Reading a strand-rich protein surface with a nanobody

Some protein surfaces offer a binder a deep greasy pocket. This one offers a sheet of strands, where oily side chains alternate with threonines, asparagines and several acidic residues, and a lone lysine sits among them. A binder has to cover the oily patches without leaving charges unanswered, and it has to do so on a surface with few obvious places to grip. The target is an auto-transporter adhesin head GIN domain-containing protein from Chitinophagaceae, and the binder is a nanobody, a single antibody domain that makes contact mainly through three loops, CDR1, CDR2 and CDR3. Both the complexes and the verdicts on binding described here are computed, not measured in a laboratory.

Target sequence: MKKQILLFIACFTGAMAFAQNAAKELFSNNSSRIAVNERAVNNLFSTTKGQTANLFLEGIGQLEILVNMNEWNEEKVRTIGGKLKGMEDAIITITQMDQPGSLIYEGSIISARKNSAFKITTSNGQVFFEKTEKDKIIVTD

Starting nanobody sequence: QVQLVESGGGLVQVGGSLRLSCVVSGSVIIMPGIGWYRQAPGKRREMVADIFLFGTTRYAGSVKGRFTISRDNAKKTSYLQMNNVKPEDTGVYYCRLVFFGTYWGQGTQVTVSS

Here is the predicted structure of the unmutated complex.
Amino acid sequence: MKKQILLFIACFTGAMAFAQNAAKELFSNNSSRIAVNERAVNNLFSTTKGQTANLFLEGIGQLEILVNMNEWNEEKVRTIGGKLKGMEDAIITITQMDQPGSLIYEGSIISARKNSAFKITTSNGQVFFEKTEKDKIIVTD
Amino acid sequence: QVQLVESGGGLVQVGGSLRLSCVVSGSVIIMPGIGWYRQAPGKRREMVADIFLFGTTRYAGSVKGRFTISRDNAKKTSYLQMNNVKPEDTGVYYCRLVFFGTYWGQGTQVTVSS
């Protein structure tokens, strides 16, 4: 029991250092497109509403997502959503489409205070976070 | 609150074409994924086509190659282009939000006649 607690704390210090800056780093980073491990994205969907999910982005760090939605729309369509820790106005939403032989993801990250946003897309089995201008993905009346 | 309004239904002859529209009204930031369903008398409501945030589509096998789903984000509208229609395409067509299955429109009747 004490060994597990000490090991947990040591792992936490490393992860917490990345998580403290990851949301801000994501929006300030100059990369236009970030490849994200599909299995890591899939693992987000096991996170219960009210809990925190973690997503590692190479070159950025560990995003922490306070999950406030994880729901099935249909037998084969599921949506997870939440807020990014460290940037409370940033909302992430990802929809998973479970099709024979593949999983397809689409989603967005939007912040009220930023002019940039992210599209989340799947291309050839690979998930991407693609930086874009917010005006390109929001709807105007 | 988000509202969905279907239009464009009517009478169409076998082999003909018809275009349905689904207008999304209310406060949306991103045009949501839109799905089309249909229900014939005495049958369950069945999926016809979906279009997601960035253009990924899927179709029921019975309509693939004949129907095309599309979206116009500026008009907050999804379209279902029905070509080469068959008698079994008769029914009430509904649109819905893909992410939130409880948001349905009122439906629009499509009747295919010989």

Residues are numbered by simple position along each chain, not by an antibody numbering scheme. In the model of the starting nanobody, I29 and I30 of CDR1 rest on the target's I138 and I110. In CDR2, F52 covers V77 and M97, while F54 lies against E106 and K119. In CDR3, R96 forms a salt bridge with E74, and F99 and F100 reach T95 and M69. Each step below is compared with the working design, meaning the best predicted binder up to that point.

The first step is I29L, in CDR1. It is predicted to be neutral, so the starting nanobody remains the working design. Isoleucine at 29 packs against the target's I138, and the binder's backbone there hydrogen-bonds with the backbone of V139. Leucine keeps both contacts, probably because it is just as oily and almost the same size.

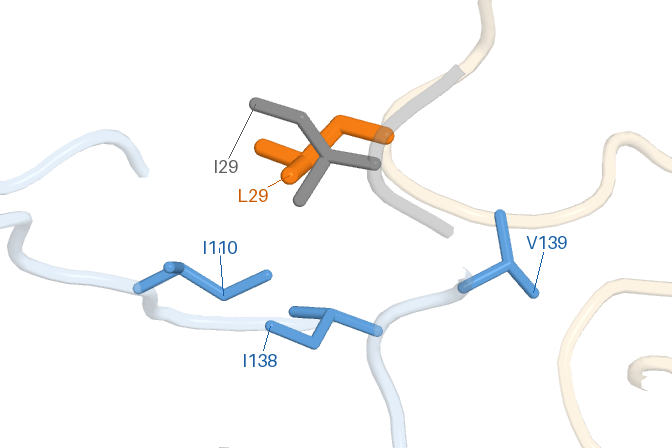
Close-up of I29L, with the old side chain in gray, the new one in orange and the target's I110, I138 and V139 in blue. The close-ups each come from a single predicted structure, whose polar contacts are dashed; the description keeps to bonds found in a majority of the models.

The next step makes two replacements, P32I in CDR1 and T56R in CDR2. The pair gives a far better predicted binder and becomes the working design. P32 has no steady contact with the target, whereas I32 packs on T93. T56 touches M97 and hydrogen-bonds to E106; R56 still covers M97, adds I104 and forms a salt bridge with E106. Some contacts at I29, I30 and L53 are lost, while M31, F54 and R58 gain others. A positive side chain facing the acidic E106 likely helps, but the two replacements arrive together and their shares cannot be separated.

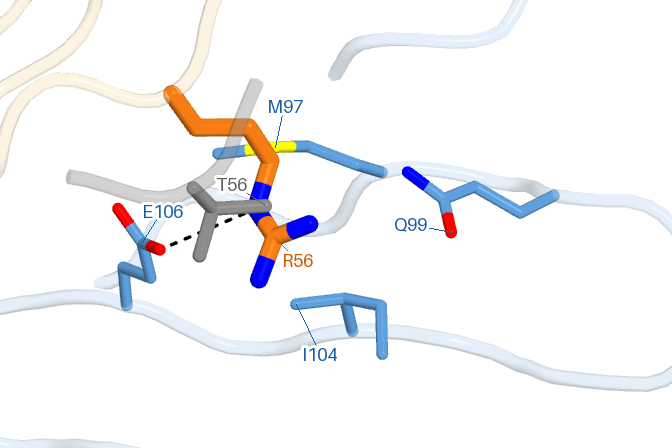
Close-up of T56R beside the target's M97, Q99, I104 and E106.

Now CDR2 takes two neighboring replacements, L53Y and F54L. The result is a far poorer predicted binder, and the working design stays as it was. Before the change, L53 packs on G107, and F54 covers E106, G107 and K119. Afterwards the model cannot place the nanobody dependably, so there are no new contacts to interpret. Leucine has no aromatic ring to offer in place of phenylalanine's, which may matter, though the tyrosine next door could be equally to blame.

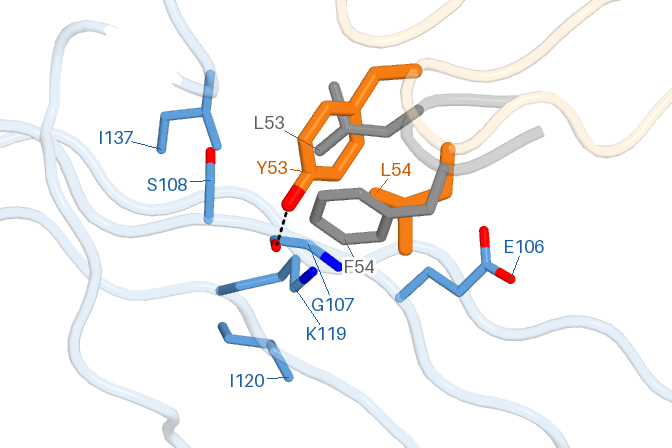
Close-up of L53Y and F54L near the target's E106, G107, S108, K119, I120 and I137.

Position 29 comes up again with I29A. This replacement is predicted to be deleterious, and it is not kept. In the working design I29 packs on I110 and its backbone pairs with that of V139. Alanine retains the backbone bond but loses the packing, and a new backbone bond from the binder's A74 to T140 does not make up for it. The simplest inference is that alanine is too small to cover the oily surface here.

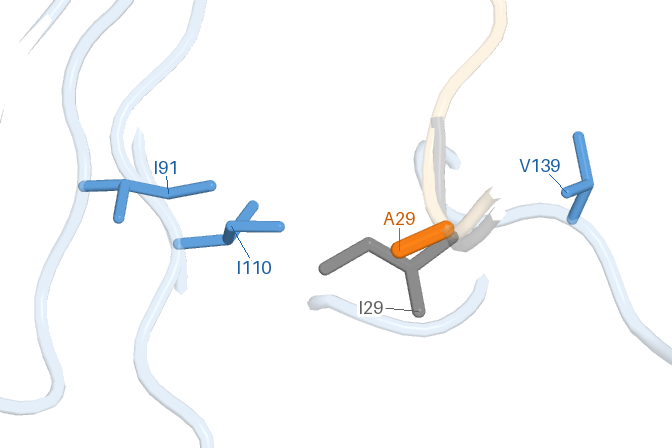
Close-up of I29A with the target's I91, I110 and V139.

F54E and R58K follow, both in CDR2. Together they make a far poorer predicted binder, so the working design is unchanged. F54 lies over E106, G107 and K119, and R58 packs on V77. The variant has no trustworthy modelled position, which leaves its contacts unknown. R58K keeps a positive charge, while F54E puts a negative one where an aromatic ring had been, close to the target's own E106. That is a plausible source of trouble, but this step does not isolate it.

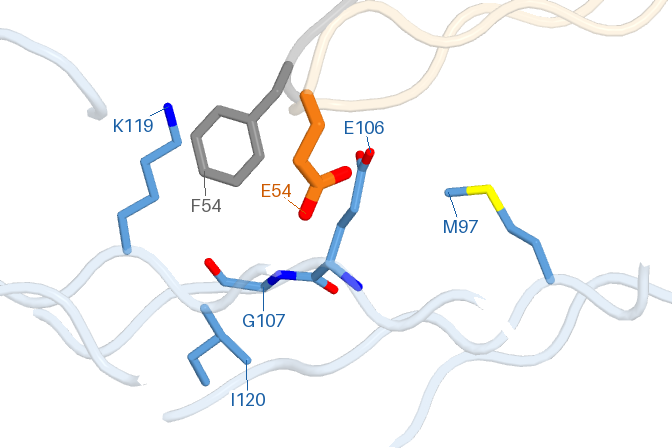
Close-up of F54E, with the variant laid onto the earlier design's pose, near the target's M97, E106, G107, K119 and I120.

Another pair tests F54M in CDR2 with V98Y in CDR3. It is a poorer predicted binder, and neither change is carried forward. M54 still packs on E106 and K119, and its backbone now bonds to E106, but the contact with G107 is gone. Y98 packs on N73, which V98 had only grazed, while R96 stops packing on that same asparagine. Methionine is oily but not aromatic, so it may be an imperfect stand-in for phenylalanine; the effect of Y98 cannot be told apart from it.

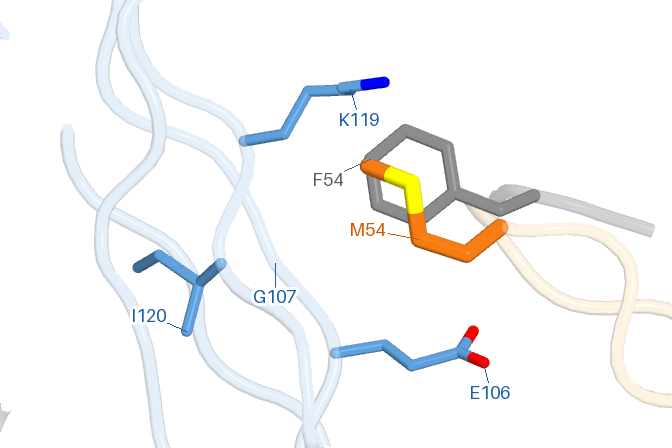
Close-up of F54M with the target's E106, G107, K119 and I120.

F52K changes another CDR2 phenylalanine, this time alone. It is predicted to be neutral, and the working design keeps F52. The ring of F52 packs on V77 and M97. K52 makes only slight contact with those two and with E74 and E106, and R58 lets go of V77, yet R96 gains a salt bridge with E74. Lysine's positive charge near two glutamates may offset the lost oily packing.

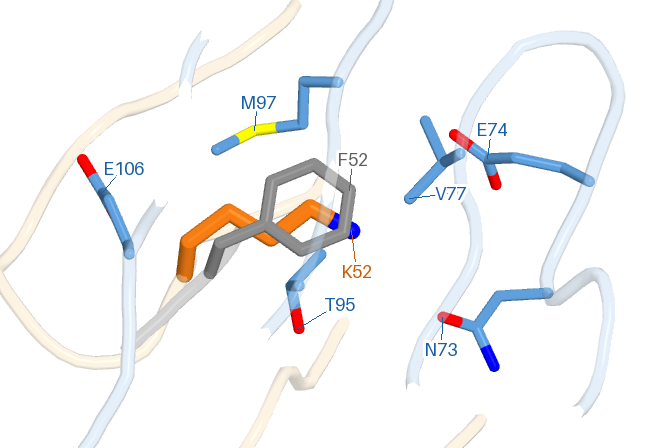
Close-up of F52K amid the target's N73, E74, V77, T95, M97 and E106.

In CDR3, the replacement is R96N. It gives a far poorer predicted binder, and R96 stays. The arginine side chain packs on N73 and hydrogen-bonds to that residue's backbone. With asparagine the model finds no reliable arrangement, so the new contacts cannot be read. Asparagine is shorter and carries no charge, and it probably cannot do the arginine's work.

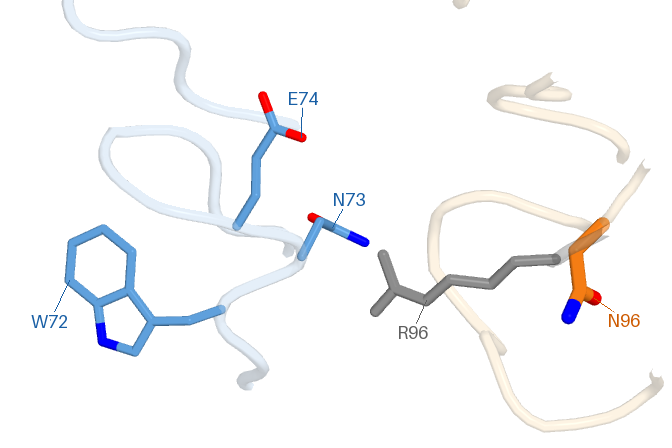
Close-up of R96N with the target's W72, N73 and E74.

D50R looks like an obvious repair, because D50 in CDR2 sits near the target's E74, negative beside negative. It is nevertheless a poorer predicted binder, and D50 is retained. R50 does form a salt bridge with E74. Around it, I30 gains contacts with I110 and I138 and F54 gains T121, but M31 loses V139, I32 loses T93 and F54 loses G107. The new charge pair apparently does not pay for this rearrangement, although the contacts alone do not settle why.

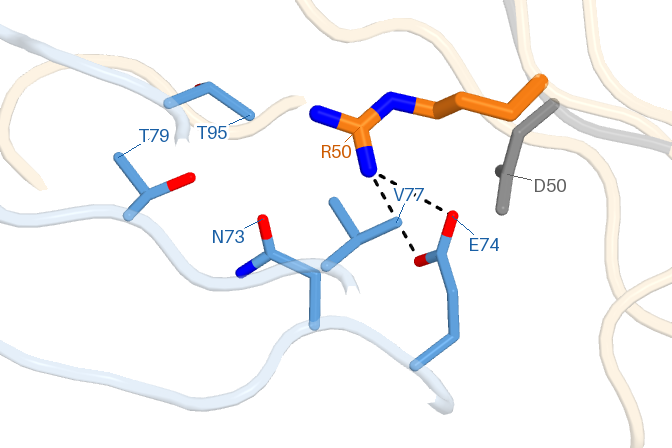
Close-up of D50R near the target's N73, E74, V77, T79 and T95.

Next is G33S, a small replacement in CDR1. It is a better predicted binder and becomes the new working design, alongside I32 and R56. G33 has no steady contact with the target, while S33 hydrogen-bonds to N73. A small polar side chain facing a polar asparagine is a reasonable explanation for the gain.

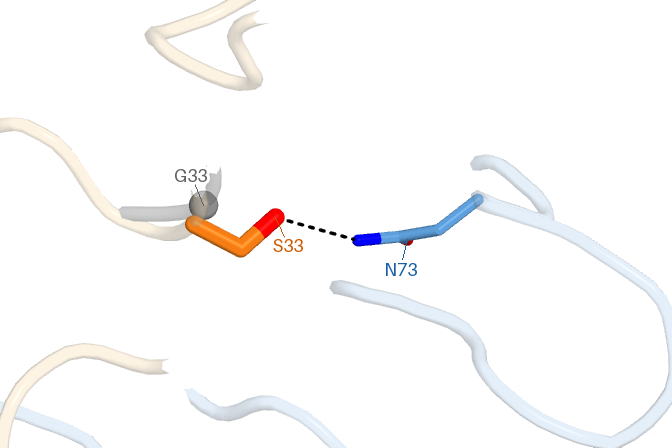
Close-up of G33S beside the target's N73.

I29M in CDR1 and R96G in CDR3 are then tried together. The pair is predicted to be deleterious, and the working design stands. M29 keeps the packing on I110 and the backbone pairing with V139. G96, by contrast, has no steady contact, whereas R96 packs on N73, hydrogen-bonds to its backbone and forms a salt bridge with E74. Losing the arginine's charge is the likelier cause, though methionine's part is untested by itself.

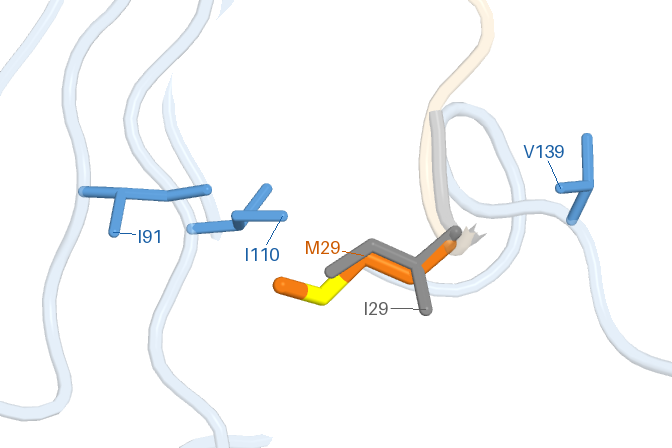
Close-up of I29M with the target's I91, I110 and V139.

I29L now returns in the updated working design. Once more it is predicted to be neutral, and I29 is kept. The backbone pairing with V139 survives, and the side chain packs on I138 instead of I110. One oily side chain of this size seems as good as the other here.

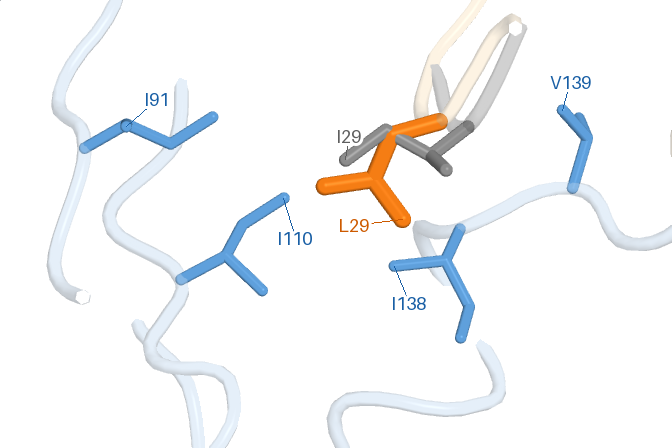
Close-up of I29L with the target's I91, I110, I138 and V139.

I32V in CDR1 joins L53Y in CDR2. The combination is a poorer predicted binder, so both original residues remain. I32 packs on T79 and T93, and V32 keeps only T93. L53 packs on G107 and I137; Y53 gives up I137 but gains S108 and several hydrogen bonds, to T93 and to the backbones of T93 and S108. Valine's smaller size may cost some coverage, but the contacts do not explain why so many new bonds fail to help.

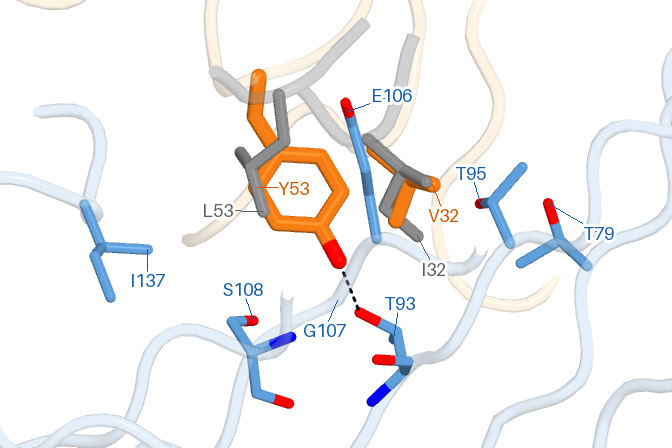
Close-up of L53Y and I32V with the target's T79, T93, T95, E106, G107, S108 and I137.

D50H removes the negative charge near E74 without installing an arginine. It too is predicted to be deleterious, and D50 stays. H50 packs on N73 and E74, and R96 gains a hydrogen bond to the backbone of W72, while I32 loses its contact with T79. That is a modest loss beside the gains, and the contacts do not account for the result.

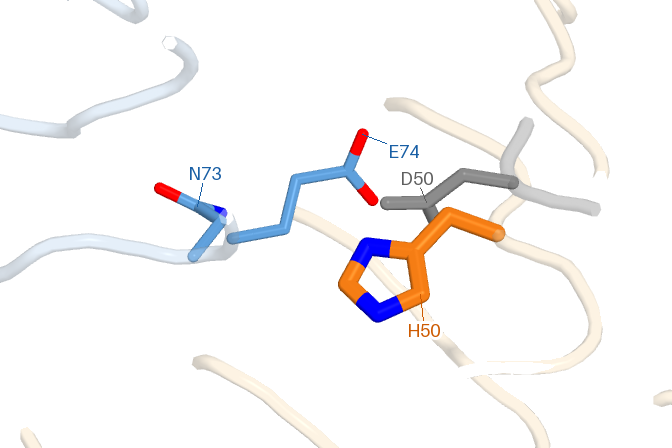
Close-up of D50H with the target's N73 and E74.

I30L in CDR1 and F54R in CDR2 come as a pair. They make a far poorer predicted binder and are dropped. I30 packs on I137, but L30 makes only faint contacts nearby. F54 covers E106, G107, K119 and T121; R54 keeps E106 and T121 and brings a positive charge close to the positive K119. That repulsion is a likely handicap, though I30L may contribute as well.

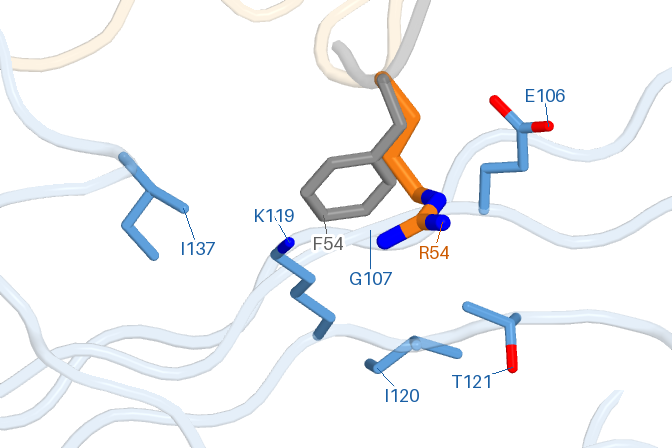
Close-up of F54R with the target's E106, G107, K119, I120, T121 and I137.

The next pair, I30Y and F52W, enlarges two side chains. It is also a far poorer predicted binder, and the working design is unchanged. Y30 still packs on I137 and adds I110 and a hydrogen bond to T93, and W52 holds the same three residues as F52: V77, T95 and M97. Elsewhere, I32 loses T79, L53 loses G107, and F54 trades E106 for I137. The added bulk may push neighbors out of place, but which replacement is responsible remains open.

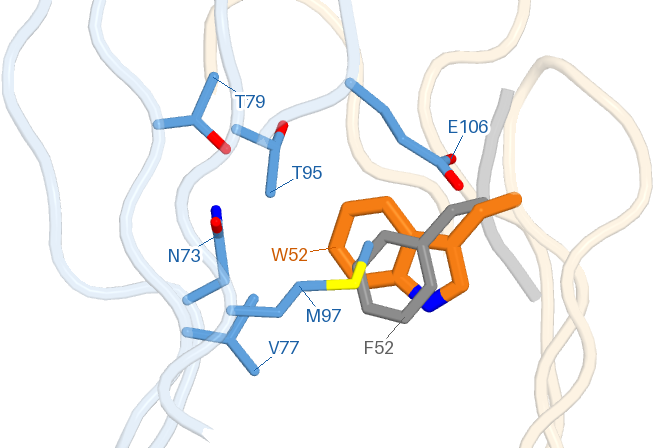
Close-up of F52W with the target's N73, V77, T79, T95, M97 and E106.

V28S alters the edge of CDR1. It is a far poorer predicted binder, and V28 is kept. Neither side chain does much at the target: V28 grazes V139, and S28 grazes D141. The neighbors change more, as I29 loses its backbone pairing with V139, M31 loses V139, and I30 moves from I137 to I138. Perhaps the oily valine helps hold the loop in shape, a role that polar serine fills less well.

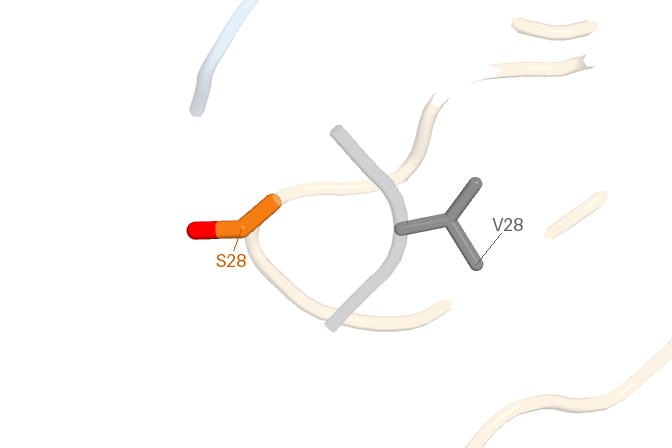
Close-up of V28S, with the old binder laid onto the new pose and no target residue close enough to be drawn.

With every step told, the best predicted binder is the starting nanobody carrying P32I, T56R and G33S. It is predicted to be far better than the start, though whether it truly binds is unknown.

Final nanobody sequence: QVQLVESGGGLVQVGGSLRLSCVVSGSVIIMISIGWYRQAPGKRREMVADIFLFGRTRYAGSVKGRFTISRDNAKKTSYLQMNNVKPEDTGVYYCRLVFFGTYWGQGTQVTVSS

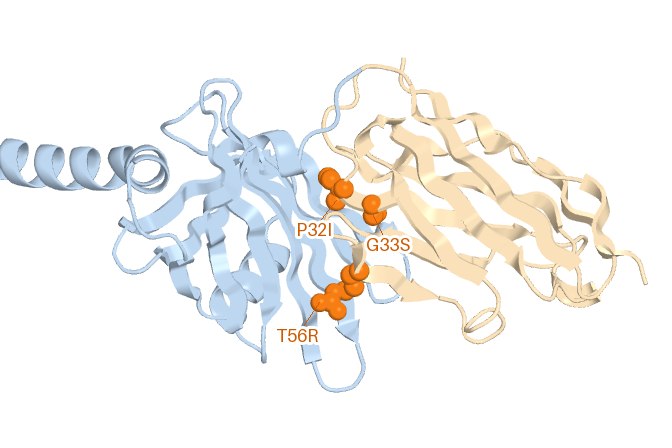
The whole final complex, with the target in pale blue, the binder in pale orange and the side chains that differ from the start as orange spheres.

What does this target want from a binder? The predictions favor an oily CDR1. Position 29 accepts isoleucine or leucine, but alanine is too little. Isoleucine suits position 32, where the valine variant did worse alongside another change. Position 30 is best left as isoleucine, since leucine and tyrosine both appear in poor pairs. V28 deserves protection even though it hardly meets the target, and a serine at 33 can serve N73.

In CDR2, the predictions favor phenylalanine at 54, over E106, G107, K119 and T121. Leucine, methionine, glutamate and arginine all fare worse there, but always with a second replacement, so the case is strong rather than closed. Position 52 tolerates lysine; tryptophan is in doubt. Leucine at 53 is safer than tyrosine, again judging only from pairs. Arginine at 56 fits the acidic E106, although its benefit was never separated from that of I32.

In CDR3, arginine at 96 is the clearest need: it answers both N73 and E74, and asparagine alone in its place is predicted to be far worse. Finally, beware of tidy repairs. D50 looks wrong beside E74, yet both arginine and histidine are predicted to be poorer there. An added contact is worth having only if the rest of the interface stays in place.